# A minibinder against a putative Streptomyces regulator

A tryptophan sits in a loop at one end of this binding site, and a helix studded with arginines runs toward the other. The target is a putative stress-induced transcription regulator from Streptomyces, and the binder has 65 residues. All structures and binding effects here are computed, not measured.

Target: MPDAAAVRRLRGAVRDVLDSHLEGRSARPTSADDINAAATAAPASPRLVVTADGIRGEERWHTEHGGNAALAAIAAEANGLLADNERLGLLRRCATPTCSMLFLAGNKRRKWCTSNICGNRARVARHYERTHTDGVGGI

Starting binder: MSFSFEELIEILKILAEDFNKEYVESYIKELEKIYKESKEKGSSEEEIEQYALKLISLMVKFLLS

Folding the sequences together gives this model.
């Protein structure tokens, strides 16, 4: 089981590289180092799968490493996004002021990380403010 | 019960410790439901672990902030 500090270190490194893209700055070199270290601690390997329909390849994670395999999978997902300039160009911040989540905007009108949650919270907040500003005392 | 699924949930809790607690708990319950349903369908522990790892890695896009 990786310790909490290792999990937070990977989280911070991934956030820095994504924020650096959004801010138009260089990521810190330590962030790339931390992502690469997590990826190599329990790397996936290619595996052939033989089926009735033929042979195909897949990626397999080595779960004998426990939670290090999960950190490596997270690091690999971040790397895959960062290596794909087209998808990285879709990266947006959630429009909800109290939400720090990022998302890939397949539709340029998308403003929230989860439109059913963050979008709904914004609508509820505006309704609540109107009710209070209409002079209804108490309730 | 595989050691890796429980560890994945603990890793997720650490990743999302400063997020809305009800949101994180709801997501964890969905993961636990999917895990249980996969076991009931007879999926191997290795198949469930690979699926859980993929779900955790994809979920990172919504929880790393």
């Amino acid at each position: 089981m990786p310790d909490a500090a290792a999990v937070r270190r990977l989280r911070g490194a991934v956030r820095d590289v994504l924020d650096s893209h959004l801010e138009g700055r260089s990521a810190r070199p330590t962030s790339a180092d931390d992502i690469n270290a997590a990826a190599t601690a329990a790397p996936a390997s290619p595996r052939l799968v033989v089926t009735a329909d033929g042979i195909r390849g897949e990626e397999r994670w080595h779960t004998e490493h426990g939670g290090n395999a999960a950190l490596a999978a997270i690091a690999a997902e971040a790397n895959g996004l960062l290596a794909d300039n087209e998808r990285l160009g879709l990266l947006r911040r959630c429009a909800t002021p109290t939400c720090s989540m990022l998302f890939l905007a397949g539709n340029k009108r998308r403003k929230w990380c989860t439109s059913n949650i963050c979008g709904n919270r914004a609508r509820v907040a505006r309704h609540y403010e109107r009710t209070h500003t209409d002079g209804v005392g108490g309730i | 019960m595989s050691f890796s699924f429980e560890e994945l949930i603990e890793i997720l809790k650490i990743l999302a410790e400063d997020f809305n607690k009800e949101y994180v708990e709801s997501y964890i319950k969905e993961l636990e439901k999917i895990y249980k349903e996969s076991k009931e369908k007879g999926s191997s522990e290795e198949e469930i672990e690979q699926y859980a790892l993929k779900l955790i890695s994809l979920m990172v896009k919504f929880l790393l902030s």

Every mutation is in the binder, and each variant is built on the incumbent, the best design so far.

## The third helix and its tail

Take L to A at position 53 with F to R at position 62. The leucine rests on target W61, A69 and A70, while the phenylalanine only grazes the target. Is this variant predicted to be affinity-enhancing, affinity-reducing or neutral? Affinity-reducing, by prediction. No reliable pose emerges. Lost hydrophobic bulk may contribute, but the mutations cannot be separated.

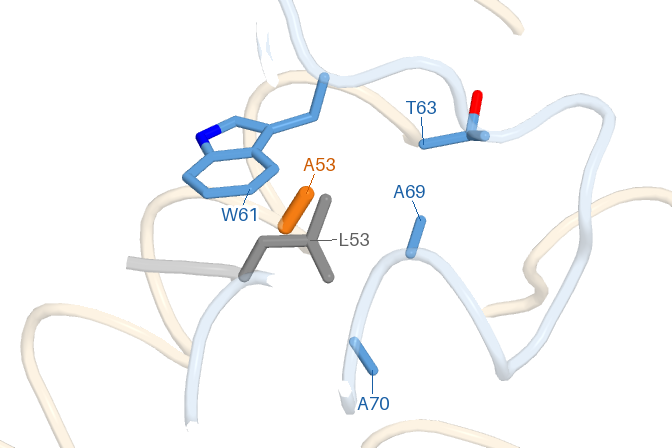
L to A at position 53 beside target W61, A69 and A70, with the old side chain gray, the new orange and target residues blue. In every panel, a dashed line is a polar contact in that particular model; the description keeps to bonds found in a majority of the models.

Binder Q50 touches target R60 and hydrogen-bonds to the W61 backbone, and binder S57 meets target A73. Would Q to N at position 50 with S to A at position 57 be expected to raise or lower binding? Neither; predicted binding stays about the same. Both positions lose steady contact, though a new backbone hydrogen bond between binder F3 and target T63 may compensate.

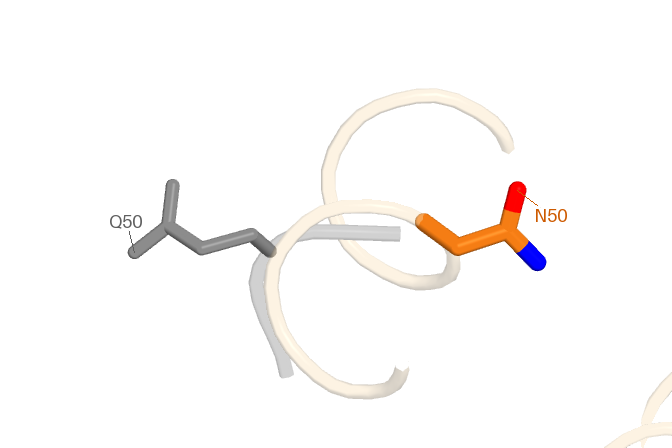
Q to N at position 50, with the old binder overlaid on the new pose and no target residue near enough to draw.

Now try L to I at position 53, by target W61, with S to I at position 65, where serine touches target M101 and bonds through its backbone to R15. Do you agree that this should make a better binder in the model? The prediction agrees, and this becomes the incumbent. The pose shifts: I53 lies against target W61 and A70, and I65 keeps the backbone bond while reaching target L18. Added hydrophobic contact plausibly helps, though neither mutation is isolated.

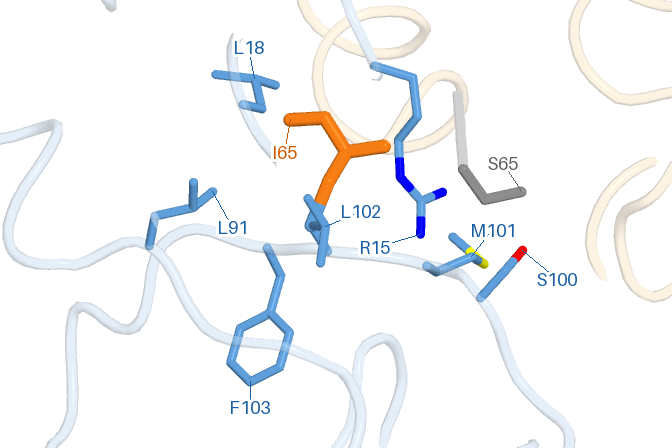
S to I at position 65, near target R15, L18 and M101.

## The loop after the first helix, and contacts on either side

Binder F19 leans on target M101. Is F to K at position 19 a gain, a loss or a wash? A predicted gain, so it is carried forward. Lysine keeps that contact and hydrogen-bonds to the target S100 backbone, and binder D18 now bonds to S100 too. These bonds seem to outweigh the nearby positive charge of target R15.

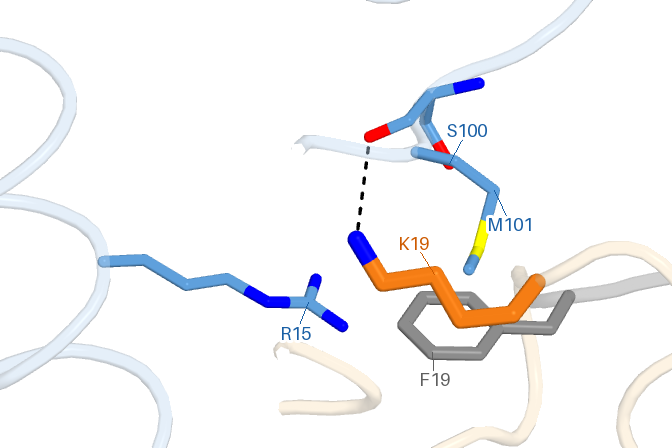
F to K at position 19, with target R15, S100 and M101.

Binder E22 has no steady partner, whereas L63 nestles against target L102, F103 and L104. Does E to Y at position 22 with L to E at position 63 improve modelled affinity? No, predicted affinity is poorer. Tyrosine finds no partner either, and glutamate only brushes the target. A charge probably suits that hydrophobic strand badly.

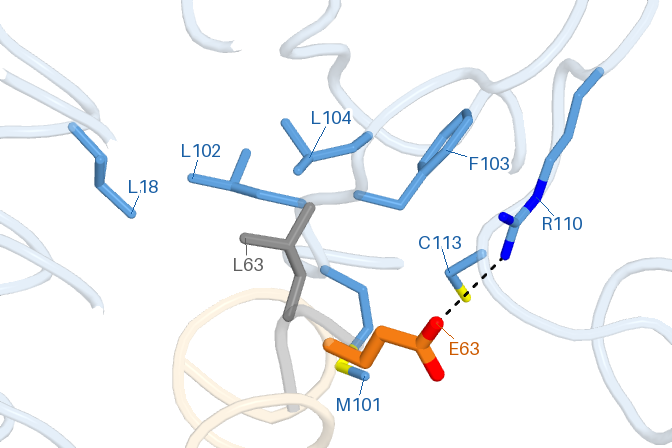
L to E at position 63, beside target L102, F103 and L104.

In the incumbent, I53 touches target W61, T63, A69 and A70. Is it correct to expect I to V at position 53 to outperform it? No, the two are predicted to be on par, and isoleucine stays. Valine retains only W61, suggesting that the other contacts are partly dispensable.

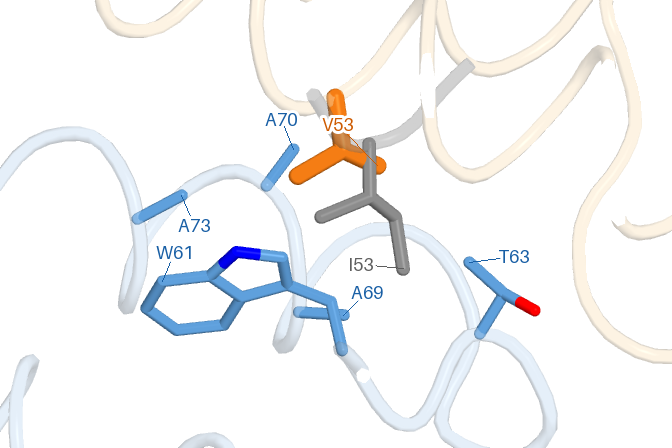
I to V at position 53, among target W61, T63, A69 and A70.

Binder E17 forms salt bridges with target R8 and R11. How would you classify E to R at position 17, combined with I to T at position 53 beside target W61? It is predicted to be strongly affinity-reducing. The pose moves, R17 faces target R11 and R15 while hydrogen-bonding to S100, and T53 loses steady contact. Charge repulsion and a more polar residue at 53 could both be responsible.

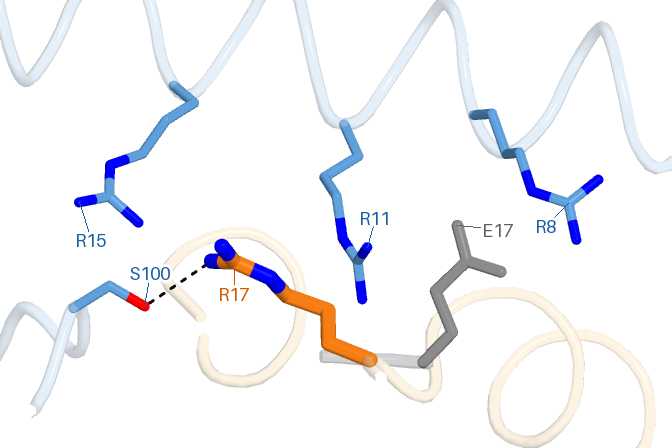
E to R at position 17, with target R8, R11, R15 and S100.

Binder D18 pairs with target R15 and bonds through its backbone to S100. Is D to E at position 18 predicted to raise or lower binding? Computed binding is about unchanged, so aspartate remains. The S100 bond goes but the salt bridge survives, hinting that charge matters more than length here.

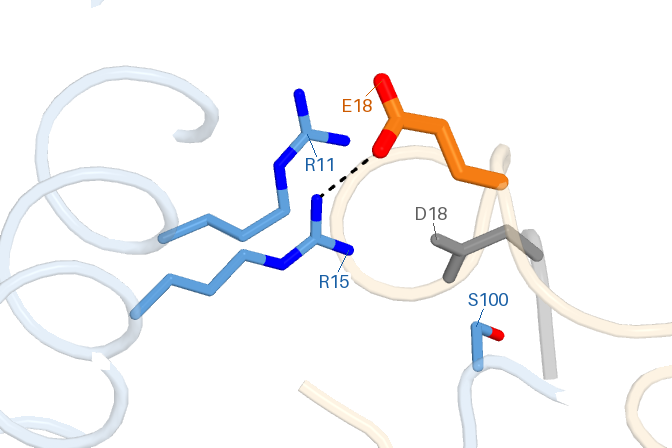
D to E at position 18, near target R11, R15 and S100.

Consider I to L at position 53, by target W61, with I to E at position 65, which now rests on target R11 and V14. A better binder by prediction: agree or disagree? Disagree; it is predicted to bind far worse. In a shifted pose, L53 still reaches target W61, A69 and A70, but E65 makes only fleeting contact and binder D18 loses its salt bridge. Suspicion falls on the glutamate, though this pair cannot establish that.

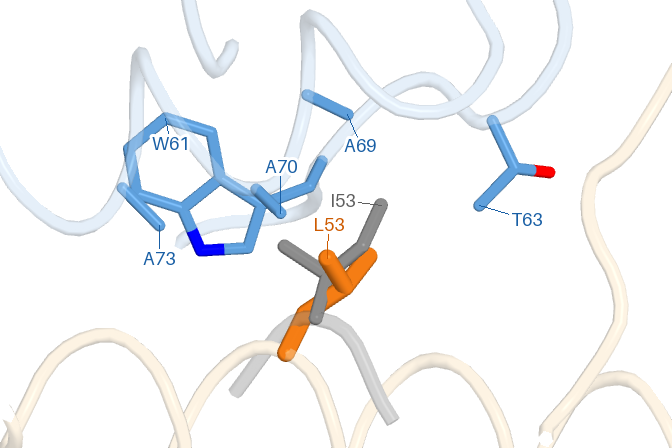
I to L at position 53, beside target W61, A69 and A70.

Binder K19 touches target M101 and bonds to the S100 backbone, while I56 meets target I74. What of K to E at position 19 with I to F at position 56: gain, loss or wash? A large predicted loss. E19 bonds to S100 but leaves M101, and F56 adds target A70. The pose shifts and the D18 salt bridge breaks, so either mutation may disturb the wider fit.

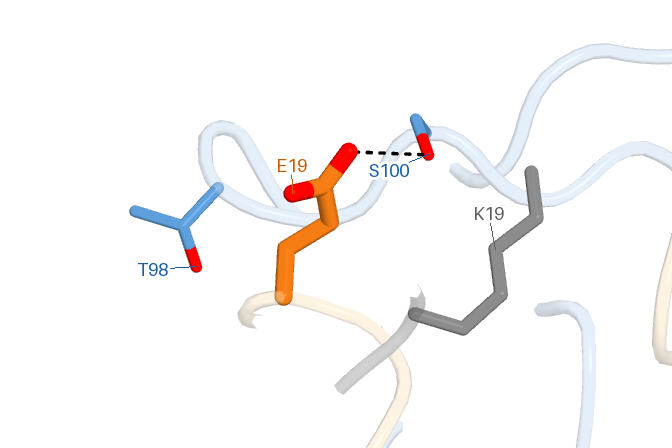
K to E at position 19 near target T98 and S100, with the old binder overlaid on the new pose.

Return to binder E17, paired with target R8 and R11, and the partnerless E22. Does E to K at position 17 with E to I at position 22 give better predicted affinity? No, computed affinity falls. I22 gains no steady contact, while K17 loses both salt bridges and sits near target R15. As with arginine, positive charge here probably meets repulsion.

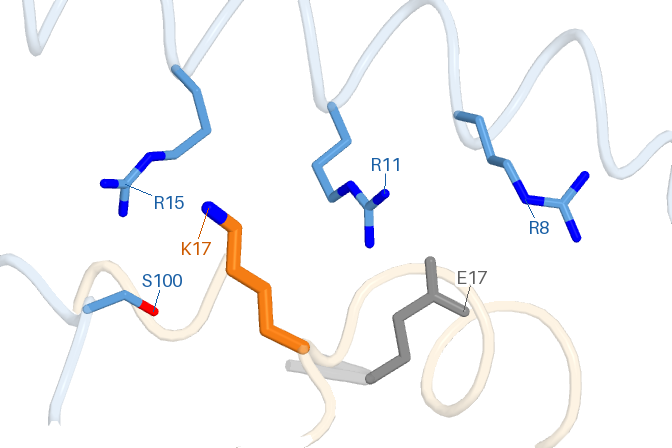
E to K at position 17, with target R8, R11 and R15.

## Side chains facing the target's helices

Binder L15 lies against target V7 and R11, with a backbone bond to R15. Is it fair to expect L to K at position 15 to outperform the incumbent? No, it is predicted to underperform badly, and no dependable pose is found. Lysine likely spoils a hydrophobic contact while bringing positive charge toward the arginines.

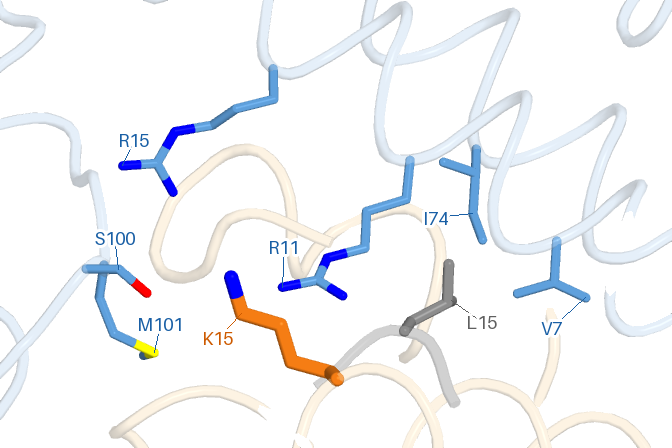
L to K at position 15, among target V7, R11, R15 and I74.

Now take I to E at position 65 alone, replacing the side chain against target R11 and V14. Enhancing, reducing or neutral? Sharply reducing, by prediction. The pose shifts, E65 holds only a backbone bond to target R15, and binder D18 again loses its salt bridge. This mutation suffices to explain the earlier paired loss, and suggests that the spot prefers hydrocarbon to acid despite the neighboring arginines.

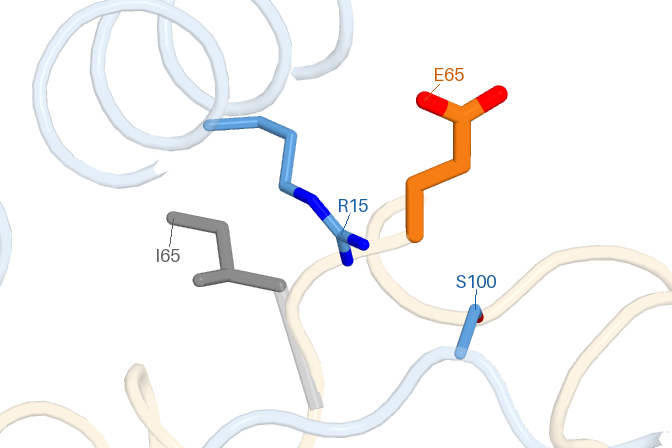
I to E at position 65 near target R15 and S100, with the old binder overlaid on the new pose.

Binder M1 touches target H65, and V60 fits against target I74, E77 and A78. Would M to Y at position 1 with V to Y at position 60 be expected to raise or lower binding? It is predicted to lower it. Y1 has no steady contact, and Y60 reaches target R11, V14 and I74 in an altered pose. The ring may be too bulky for valine's place.

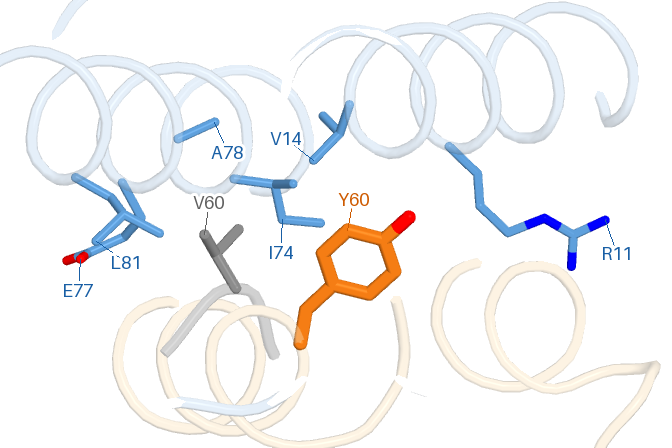
V to Y at position 60, among target R11, V14, I74, E77 and A78.

## The rim of the interface

Binder E10 touches target M1, while F62 has no steady contact. Would you agree that E to F at position 10 with F to Q at position 62 can be expected to bind better? The prediction says yes, and both pass into the incumbent. F10 covers target M1, P2 and A4, and Q62 hydrogen-bonds to the target R123 backbone. Either the broader nonpolar contact or the new bond could explain it.

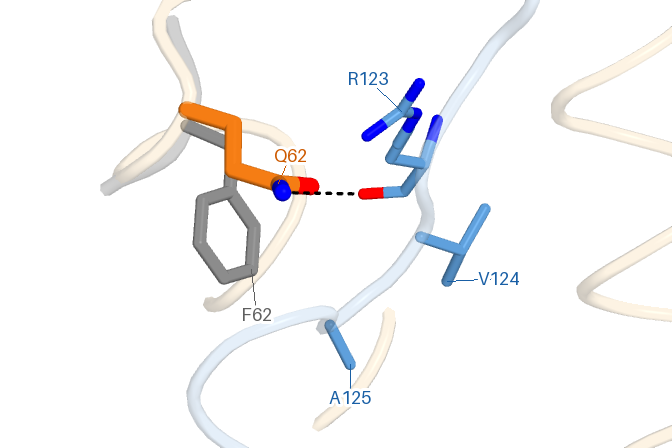
F to Q at position 62, beside target R123, V124 and A125.

Binder Q50 still touches target R60 and W61, bonding to the latter's backbone. On this incumbent, is Q to N at position 50 alone a gain, a loss or a wash? A large computed loss. Asparagine keeps W61 but loses R60, and the pose shifts. Shorter reach may be the cause, yet the mutation was tolerated alongside alanine at 57 in the starting design, so context apparently matters.

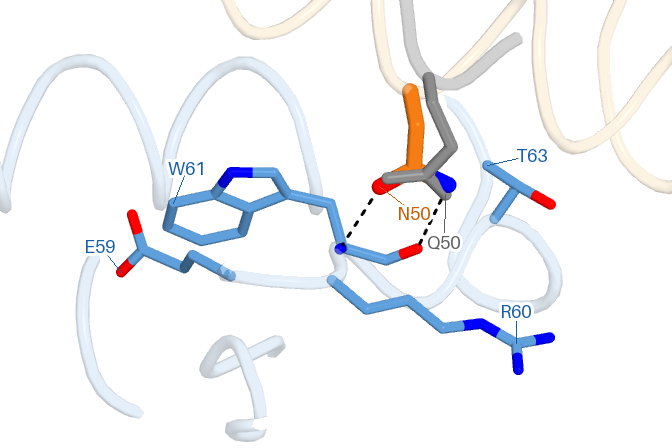
Q to N at position 50, near target R60 and W61.

Binder Y23 rests on target R121 and A122, and K61 on target E77. Does Y to H at position 23 with K to R at position 61 improve computed affinity? No, it is expected to weaken. H23 moves to target C113 and I117, while R61 gains a salt bridge with E77 but approaches target R87. Lost tyrosine contacts or repulsion might offset that bridge.

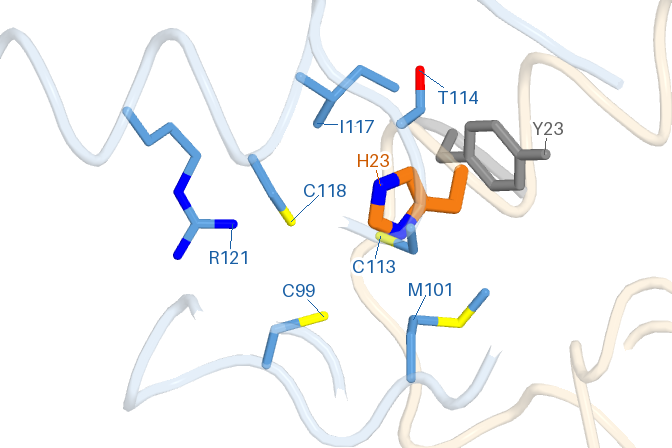
Y to H at position 23, with target C113, I117 and R121.

## What the target favors

The best design overall carries F10, K19, I53, Q62 and I65. It is predicted to bind far better than the start, with a confidently modelled interface.

Final binder: MSFSFEELIFILKILAEDKNKEYVESYIKELEKIYKESKEKGSSEEEIEQYAIKLISLMVKQLLI

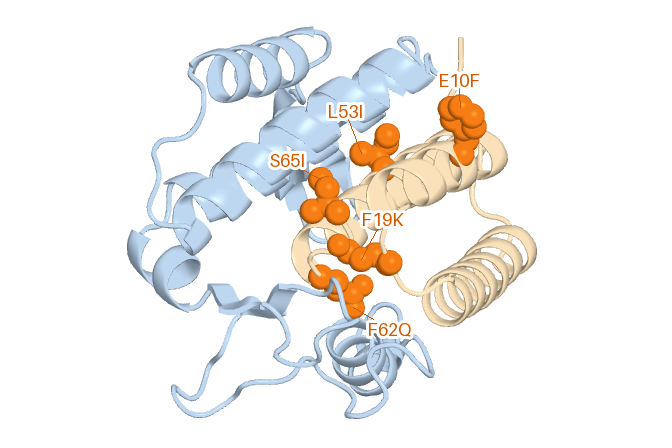
The final complex, with the target pale blue, the binder pale orange and side chains that differ from the start as orange spheres.

The predictions favor hydrophobic side chains at binder position 15 against the target's first helix, at 65 by target V14, and at 53 by target W61, where valine serves about as well as isoleucine. Paired mutations also point, less firmly, to leucine at 63 against target L102 to L104 and a compact residue at 60.

Around this core, they favor acids at 17 and 18 facing target R8, R11 and R15, lysine at 19 reaching the target S100 backbone, and glutamine at 50 in the final setting. Phenylalanine at 10 and glutamine at 62 are supported as a pair. The clearest things to avoid are lysine at 15 and glutamate at 65, followed by positive charge at 17, an acid at 63, and alanine or threonine at 53.